User: The target is a DUF3261 domain-containing protein from Pseudomonadota: MKALTRLILLSALALAGCASAPHEAGCTALAPSLRYCLQALPAGQALAVNQLVEFTLPDRPDGERLVFAIDAHAAHMQIVALTPLGQKVFRITADHGTLTWDGPPAAEALGLQLPALIQLMSWPVDAVREGLGQDAELSTTAHGRTIRQGDAPPVLTTRQSDTDPTRGTIDAVFAPMDARIRVTRLEE
The starting minibinder is: SFEDMSDEEKKEYIKATIKLAREYGYDFAADKLEEILKEGNLEAYEPYAPMLLFQIALIIMNQ

Structure prediction before any mutation:
Amino acid sequence: MKALTRLILLSALALAGCASAPHEAGCTALAPSLRYCLQALPAGQALAVNQLVEFTLPDRPDGERLVFAIDAHAAHMQIVALTPLGQKVFRITADHGTLTWDGPPAAEALGLQLPALIQLMSWPVDAVREGLGQDAELSTTAHGRTIRQGDAPPVLTTRQSDTDPTRGTIDAVFAPMDARIRVTRLEE
Amino acid sequence: SFEDMSDEEKKEYIKATIKLAREYGYDFAADKLEEILKEGNLEAYEPYAPMLLFQIALIIMNQ
């Protein structure tokens, strides 16, 4: 019974404070005074990939692992999260800026932030710059991305093994959480 | 939403998050959230919490 009580409290925290779905504008806070607004893929582009995503926070050095099935075209994006054994955990749908969450309410807080993080790592750089607006600068090379507000430490830094960020492996650091994120494209 | 809360409501919300974080062994995260309370920059909670709350939720759901 204690686990159910904590799940109810965690659900109330998720629903009341950190996430609100659907969210018509498709914008989320990534840092103080930094918002990112979800972007469409350019005309004629589509993405359909499976990715192993490893999330590591300082308190949990072993991390958490999920498989994300990502399908995107135009202003439509769907993320289905699975355990490594194939159990569905949640689905996020972003459609013309409207976010829909289908999953445990306790986990909904991630639903607004996750699509933004995926785009920051993997969308075309011009789209990412549009989504950042004037809140931050994107610097990019063939090997990764850095998102920074002026002279402050980077909010997000990525390193990618392929010049196409949807292929190979991405290692990212998300500074607000001291989170380390590793994304590995899985073969079909 | 968190943006719509009064400062007192925000503080109570952050305190509840700290309590959960410590219960599940997220002491580093809890310490960071306590610094937010001490400094009074409560809006820093929003980008911080989603991944923390998600990991706690995964632990609870897998028990």
């Amino acid at each position: 019974m204690k686990a159910l009580t904590r799940l109810i409290l965690l659900s109330a925290l998720a629903l009341a404070g950190c996430a609100s779905a659907p969210h018509e504008a498709g914008c989320t806070a990534l840092a103080p005074s930094l918002r990112y607004c979800l972007q469409a893929l350019p005309a004629g582009q589509a993405l359909a990939v499976n990715q192993l995503v490893e999330f590591t926070l300082p308190d949990r050095p072993d991390g958490e692992r999920l498989v994300f099935a990502i399908d995107a075209h135009a202003a439509h994006m769907q993320i289905v999260a699975l355990t490594p054994l194939g159990q569905k955990v949640f689905r996020i749908t972003a459609d013309h800026g409207t976010l829909t969450w289908d999953g445990p309410p306790a986990a909904e807080a991630l639903g607004l932030q996750l699509p933004a993080l995926i785009q920051l790592m993997s969308w075309p750089v011009d789209a990412v710059r549009e989504g950042l607006g004037q809140d931050a600068e994107l610097s990019t090379t063939a090997h990764g991305r850095t998102i920074r507000q002026g002279d402050a430490p980077p909010v997000l830094t990525t390193r990618q093994s392929d010049t196409d960020p949807t292929r190979g492996t991405i290692d990212a650091v998300f500074a607000p959480m001291d989170a380390r994120i590793r994304v590995t494209r899985l073969e079909e | 939403s968190f943006e719509d809360m009064s400062d007192e409501e925000k503080k109570e919300y952050i305190k509840a998050t700290i309590k959960l974080a410590r219960e599940y062994g997220y002491d580093f995260a809890a310490d960071k959230l306590e610094e937010i309370l001490k400094e009074g920059n409560l809006e820093a909670y929003e980008p911080y919490a989603p991944m923390l709350l998600f990991q706690i939720a995964l632990i609870i759901m897998n028990q």
Where do they meet?

Reply: The binder's first helix lies along the target's N-terminal helix, around R6, L10 and L13. The start of its second helix meets the target loop L57 to R60, and its third covers a largely hydrophobic surface including target L66, F90, L110 and M177. All structures and outcomes here are computed, not measured.

User: Does Y26T+L52K make this a better binder?

Reply: No, it is predicted to be far worse, with no reliable placement on the target. Binder Y26 rests against target D59 and R60, while L52 only grazes L57 and M177. Losing the ring or putting charge near hydrophobic residues could be responsible.

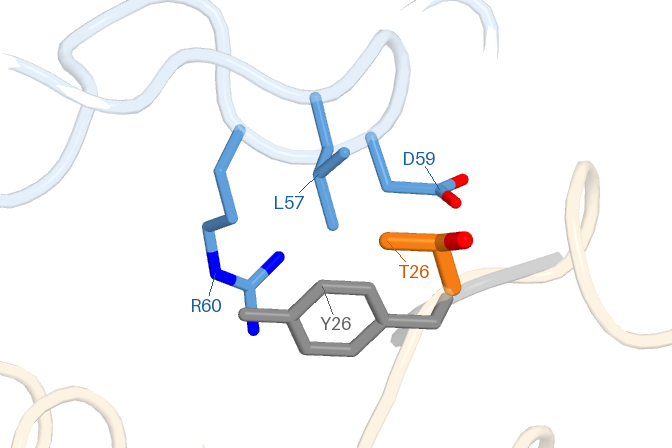
Y26T overlaid on the parent's pose near target L57, D59 and R60, with the old side chain gray, the new orange and target residues blue. Here and below, any dashes link polar atoms that lie close in one sampled model; the description keeps to bonds found in a majority of the models.

User: Would you expect K32E+L58F to help the binder engage?

Reply: No, it should greatly hinder engagement, and no dependable complex emerges. Binder K32 sits near target D178, so glutamate may be repelled. Binder L58 touches target E64, where a ring might not fit.

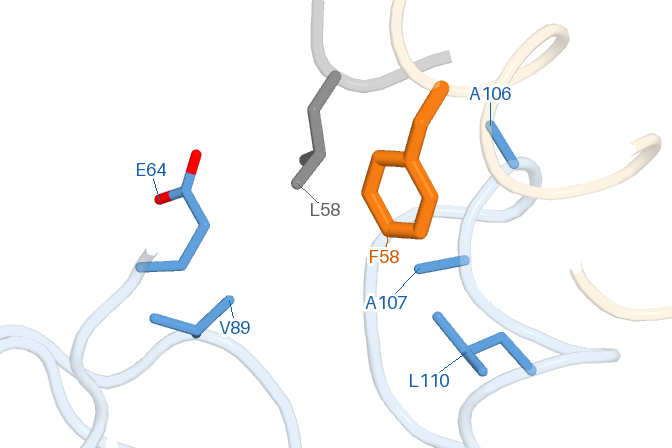
L58F beside target E64, V89, A107 and L110.

User: Does Y13V+E23W+I56V+L58Y disrupt association?

Reply: Yes, severely in the prediction, leaving the binding mode uncertain. The mutations remove binder E23's salt bridge to target R6, shrink the side chains against target L13 and L10, and put a ring near E64. Their effects cannot be separated.

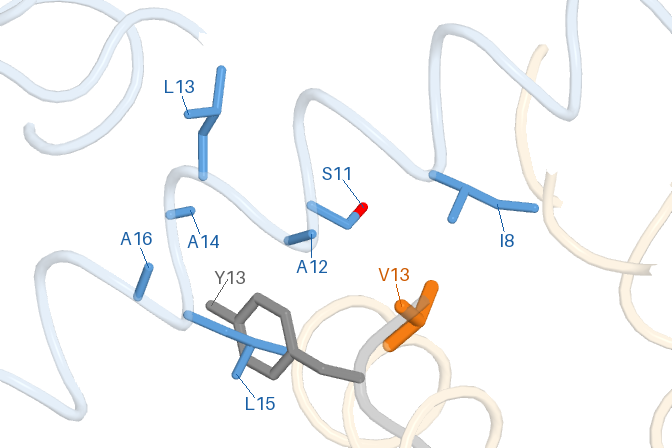
Y13V beside target A12, L13 and A16.

User: How does Y13A+A29Q+Y48L+F54D alter the interaction?

Reply: The predicted interaction is greatly diminished, with no credible docked arrangement. Binder F54 nestles among target L66, F90, A107 and L110, where burying aspartate is probably costly. The binder also loses its rings against target L13 and M177, so F54D need not be the sole cause.

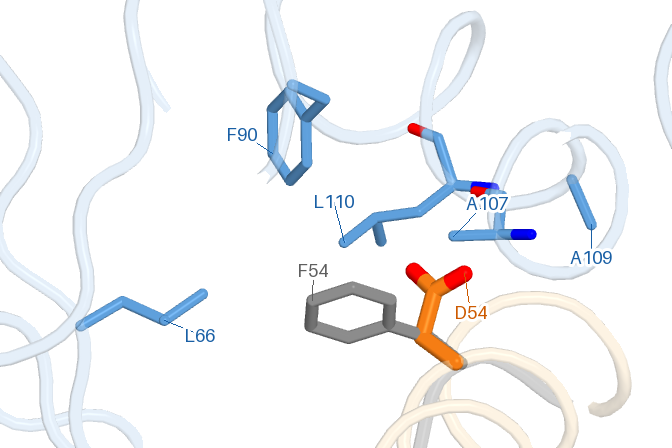
F54D overlaid on the parent's pose among target L66, F90, A107 and L110.

User: Does F2A+Y48M+L53F+F54V bind more tightly than the parent sequence?

Reply: No, far less tightly by prediction, and its position is unresolved. Valine keeps binder position 54 hydrophobic but may underfill the pocket. The other mutations alter side chains facing target G17, M177 and L10, and could contribute.

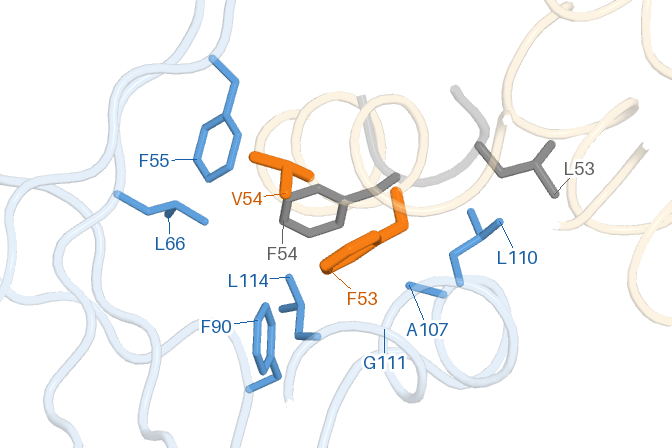
F54V and L53F near target L66, F90 and L110.

User: Assess whether P50L+L52K damages binding.

Reply: It does; predicted binding suffers badly, and no convincing complex forms. Binder P50 fits against target A109, L110 and Q113, where leucine may be too bulky. L52K has now appeared in two much weaker candidates, though never alone.

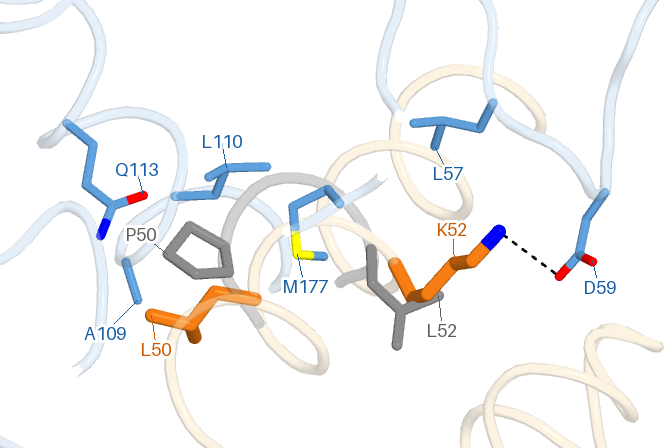
P50L and L52K near target L57, L110, Q113 and M177.

User: Does F2Y+Y26F+F28Y+A57Y make a better binder?

Reply: Yes, it is predicted to, and it becomes the parent sequence. Binder A57 hardly reaches the target, whereas Y57 spans target L7, L10, P104, A106 and A107, apparently filling spare room. Binder Y28 adds a hydrogen bond to target D178, F26 gains L57, and Y2 makes a backbone hydrogen bond with A16. Some contacts elsewhere disappear, and no single mutation can claim the gain.

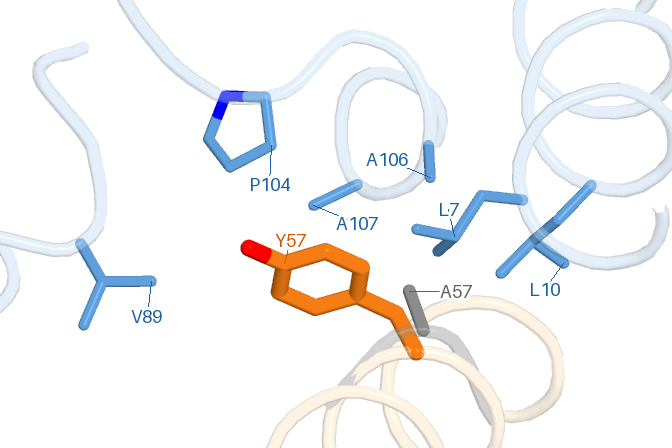
A57Y among target L7, L10, P104, A106 and A107.

User: Would you expect Y24D+E46M+P47L+M51I to help engagement?

Reply: No, it should hinder it greatly. Binder D24 forms a salt bridge with target R6, but E23 loses its own, so the pairing merely moves. Binder L47 lacks proline's backbone hydrogen bond to target Q113, M46 leaves target A29 for G17, and I51 trades target F55 for L57 and L110. The new contacts apparently fail to compensate.

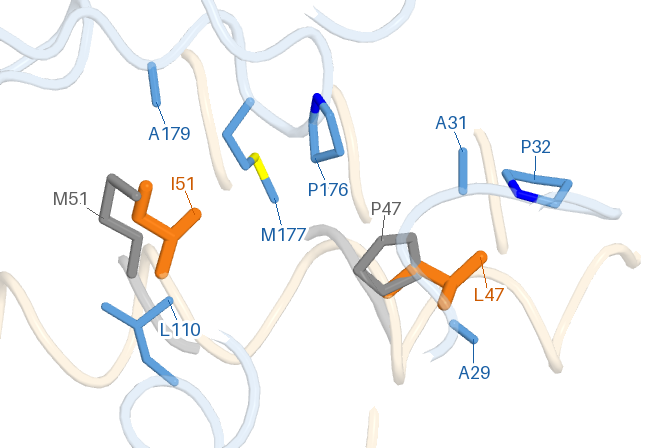
P47L and M51I near target A31, L110 and M177.

User: Does Y28H+Q63L disrupt association?

Reply: No, predicted association is about the same, and the parent sequence stays. Binder H28 keeps the contact with target P58 and backbone hydrogen bond to D59 but loses the bond to D178. Binder L63 newly touches target T83. Either both changes matter little or they cancel.

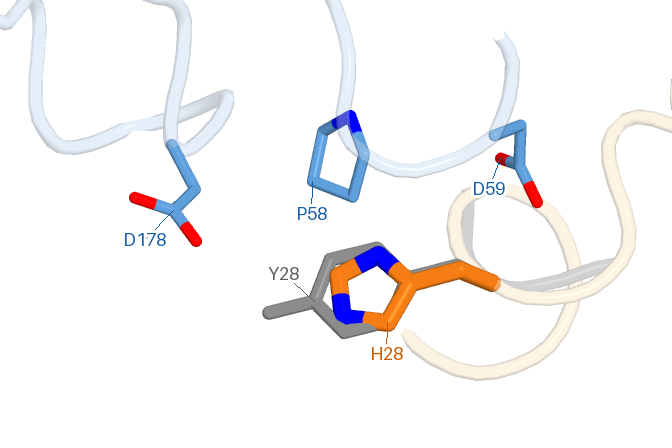
Y28H beside target P58, D59 and D178.

User: How does Y48V+Q55F alter the interaction?

Reply: The predicted interaction is enhanced, and both mutations carry forward. Binder Q55 touches target L57 and hydrogen-bonds to the backbone of target F55. Phenylalanine gives up that bond but lies against target F55, T56, L57, R60, G63 and E64, plausibly burying more surface. Binder V48 still reaches target P176 and M177, so a ring seems unnecessary there.

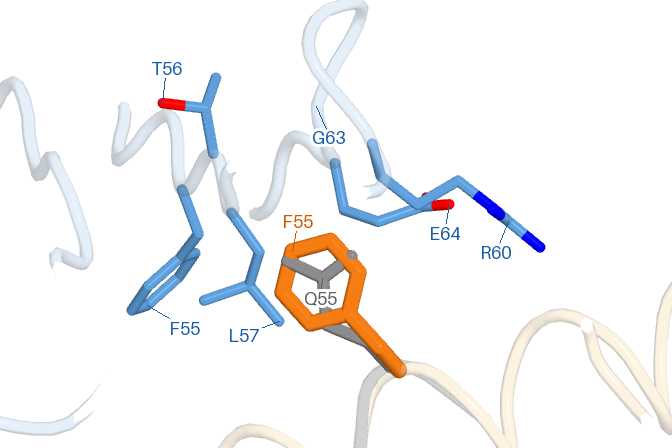
Q55F against target F55, T56, L57, R60 and E64.

User: Does M51E+F54M bind more tightly than the parent sequence?

Reply: No, it is modelled as binding far less tightly, without a trustworthy pose. Binder M51 contacts target F55, L57 and A179, hydrophobic surroundings unlikely to welcome glutamate. Flexible methionine may also fill the neighboring pocket less well than binder F54.

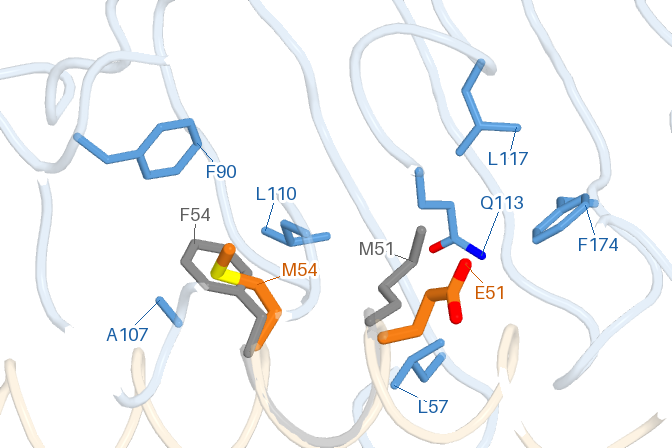
M51E and F54M overlaid on the parent's pose near target L57, F90, L110 and F174.

User: Assess whether G25R+P50A damages binding.

Reply: It does; predicted binding suffers. Binder A50 keeps target A109 and Q113 but loses L110, and nearby P47 loses its hydrogen bond to Q113. Binder R25 only skims target D59 and R60. Proline may suit this spot better than either alanine or leucine, though neither replacement appears alone.

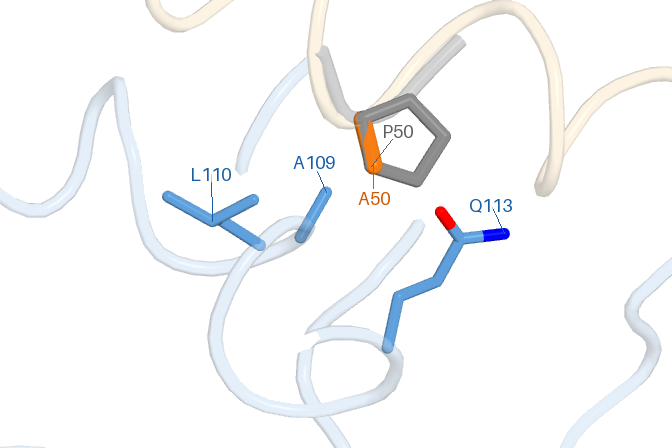
P50A beside target A109, L110 and Q113.

User: Does A29M+I59S make a better binder?

Reply: Yes, by prediction, and it becomes the parent sequence. Binder S59 replaces isoleucine's nonpolar contact with target R60 with a hydrogen bond, which may better suit that charged residue. Binder M29 keeps alanine's backbone bond to target D59 and contact with M177. Each mutation's share is unknown.

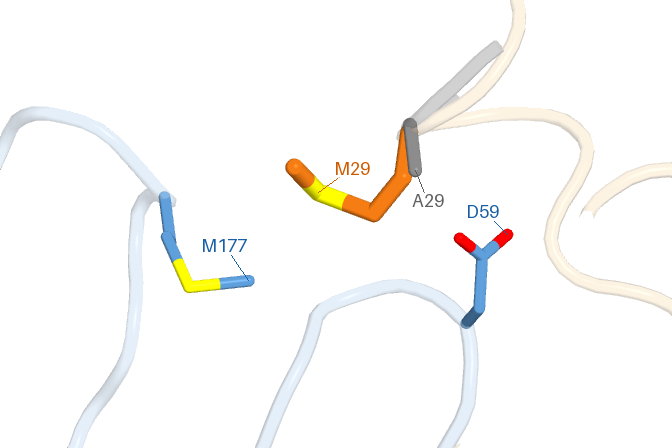
A29M beside target D59 and M177.

User: Would you expect T17F+P47I to help engagement?

Reply: No, it should hinder it, though the direct contacts don't explain why. Binder I47 keeps proline's partners, including target Q113, and F17 brushes target L13 as threonine does. Elsewhere, binder G25 loses a backbone bond to target R60 and E46 loses target A29, hinting at subtle repositioning.

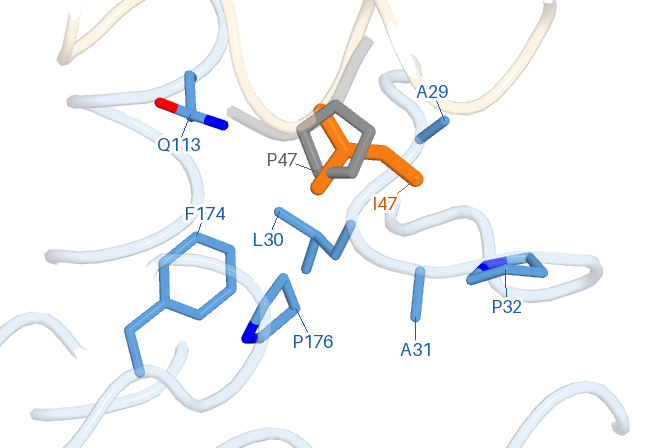
P47I near target A29, L30, A31, Q113 and P176.

User: Does F26L+E46D disrupt association?

Reply: Yes, predicted association is severely disrupted, and the binder shifts. Binder L26 keeps target D59 and R60 but loses L57, while the shorter D46 loses target A29. The first helix also loses contacts with target L13 and A16. Both side chains may need their original reach.

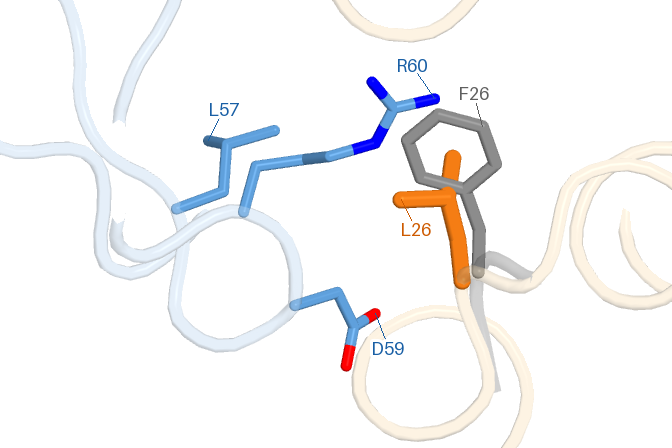
F26L beside target L57, D59 and R60.

User: Which design comes out best?

Reply: The one carrying F2Y+Y26F+F28Y+A29M+Y48V+Q55F+A57Y+I59S. It is predicted to bind far better than the start, with a confidently modelled interface: SYEDMSDEEKKEYIKATIKLAREYGFDYMADKLEEILKEGNLEAYEPVAPMLLFFIYLSIMNQ

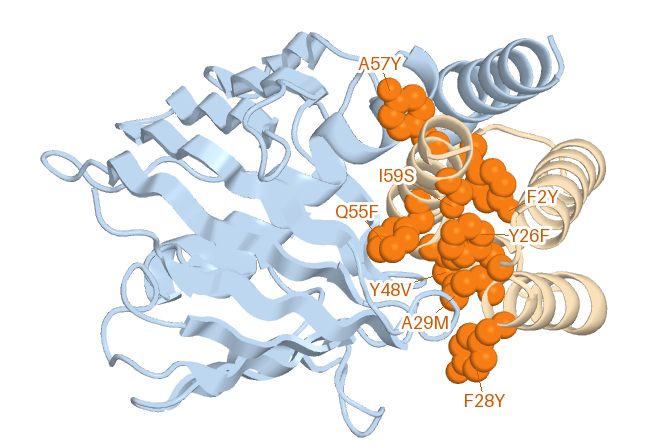
The final complex, with the target pale blue, the binder pale orange and side chains that differ from the start as orange spheres.

User: What does this target want from a binder?

Reply: The predictions favor a hydrophobic third helix with well-placed rings: binder F54 in the pocket of target L66, F90, A107 and L110, F55 against target L57 and R60, and Y57 against L7 and P104. Beside these they favor binder P47 and P50 near target Q113, and M51 against target F55 and M177, while valine suffices at position 48.

At the target loop, they favor an aromatic residue at binder position 26, backbone hydrogen bonds from positions 27 to 29 to target D59, and a small polar S59 facing R60. On the first helix, binder Y13 and L20 cover target L13 and L10. Charges pair up around the edge: binder E3 with target R35, E23 with R6, and K32 with D178.

They disfavor charge at binder positions 51, 52 and 54, replacing F54 or either contacting proline, shrinking position 26, and rings at 58. Every candidate combines mutations, so these preferences remain inferences.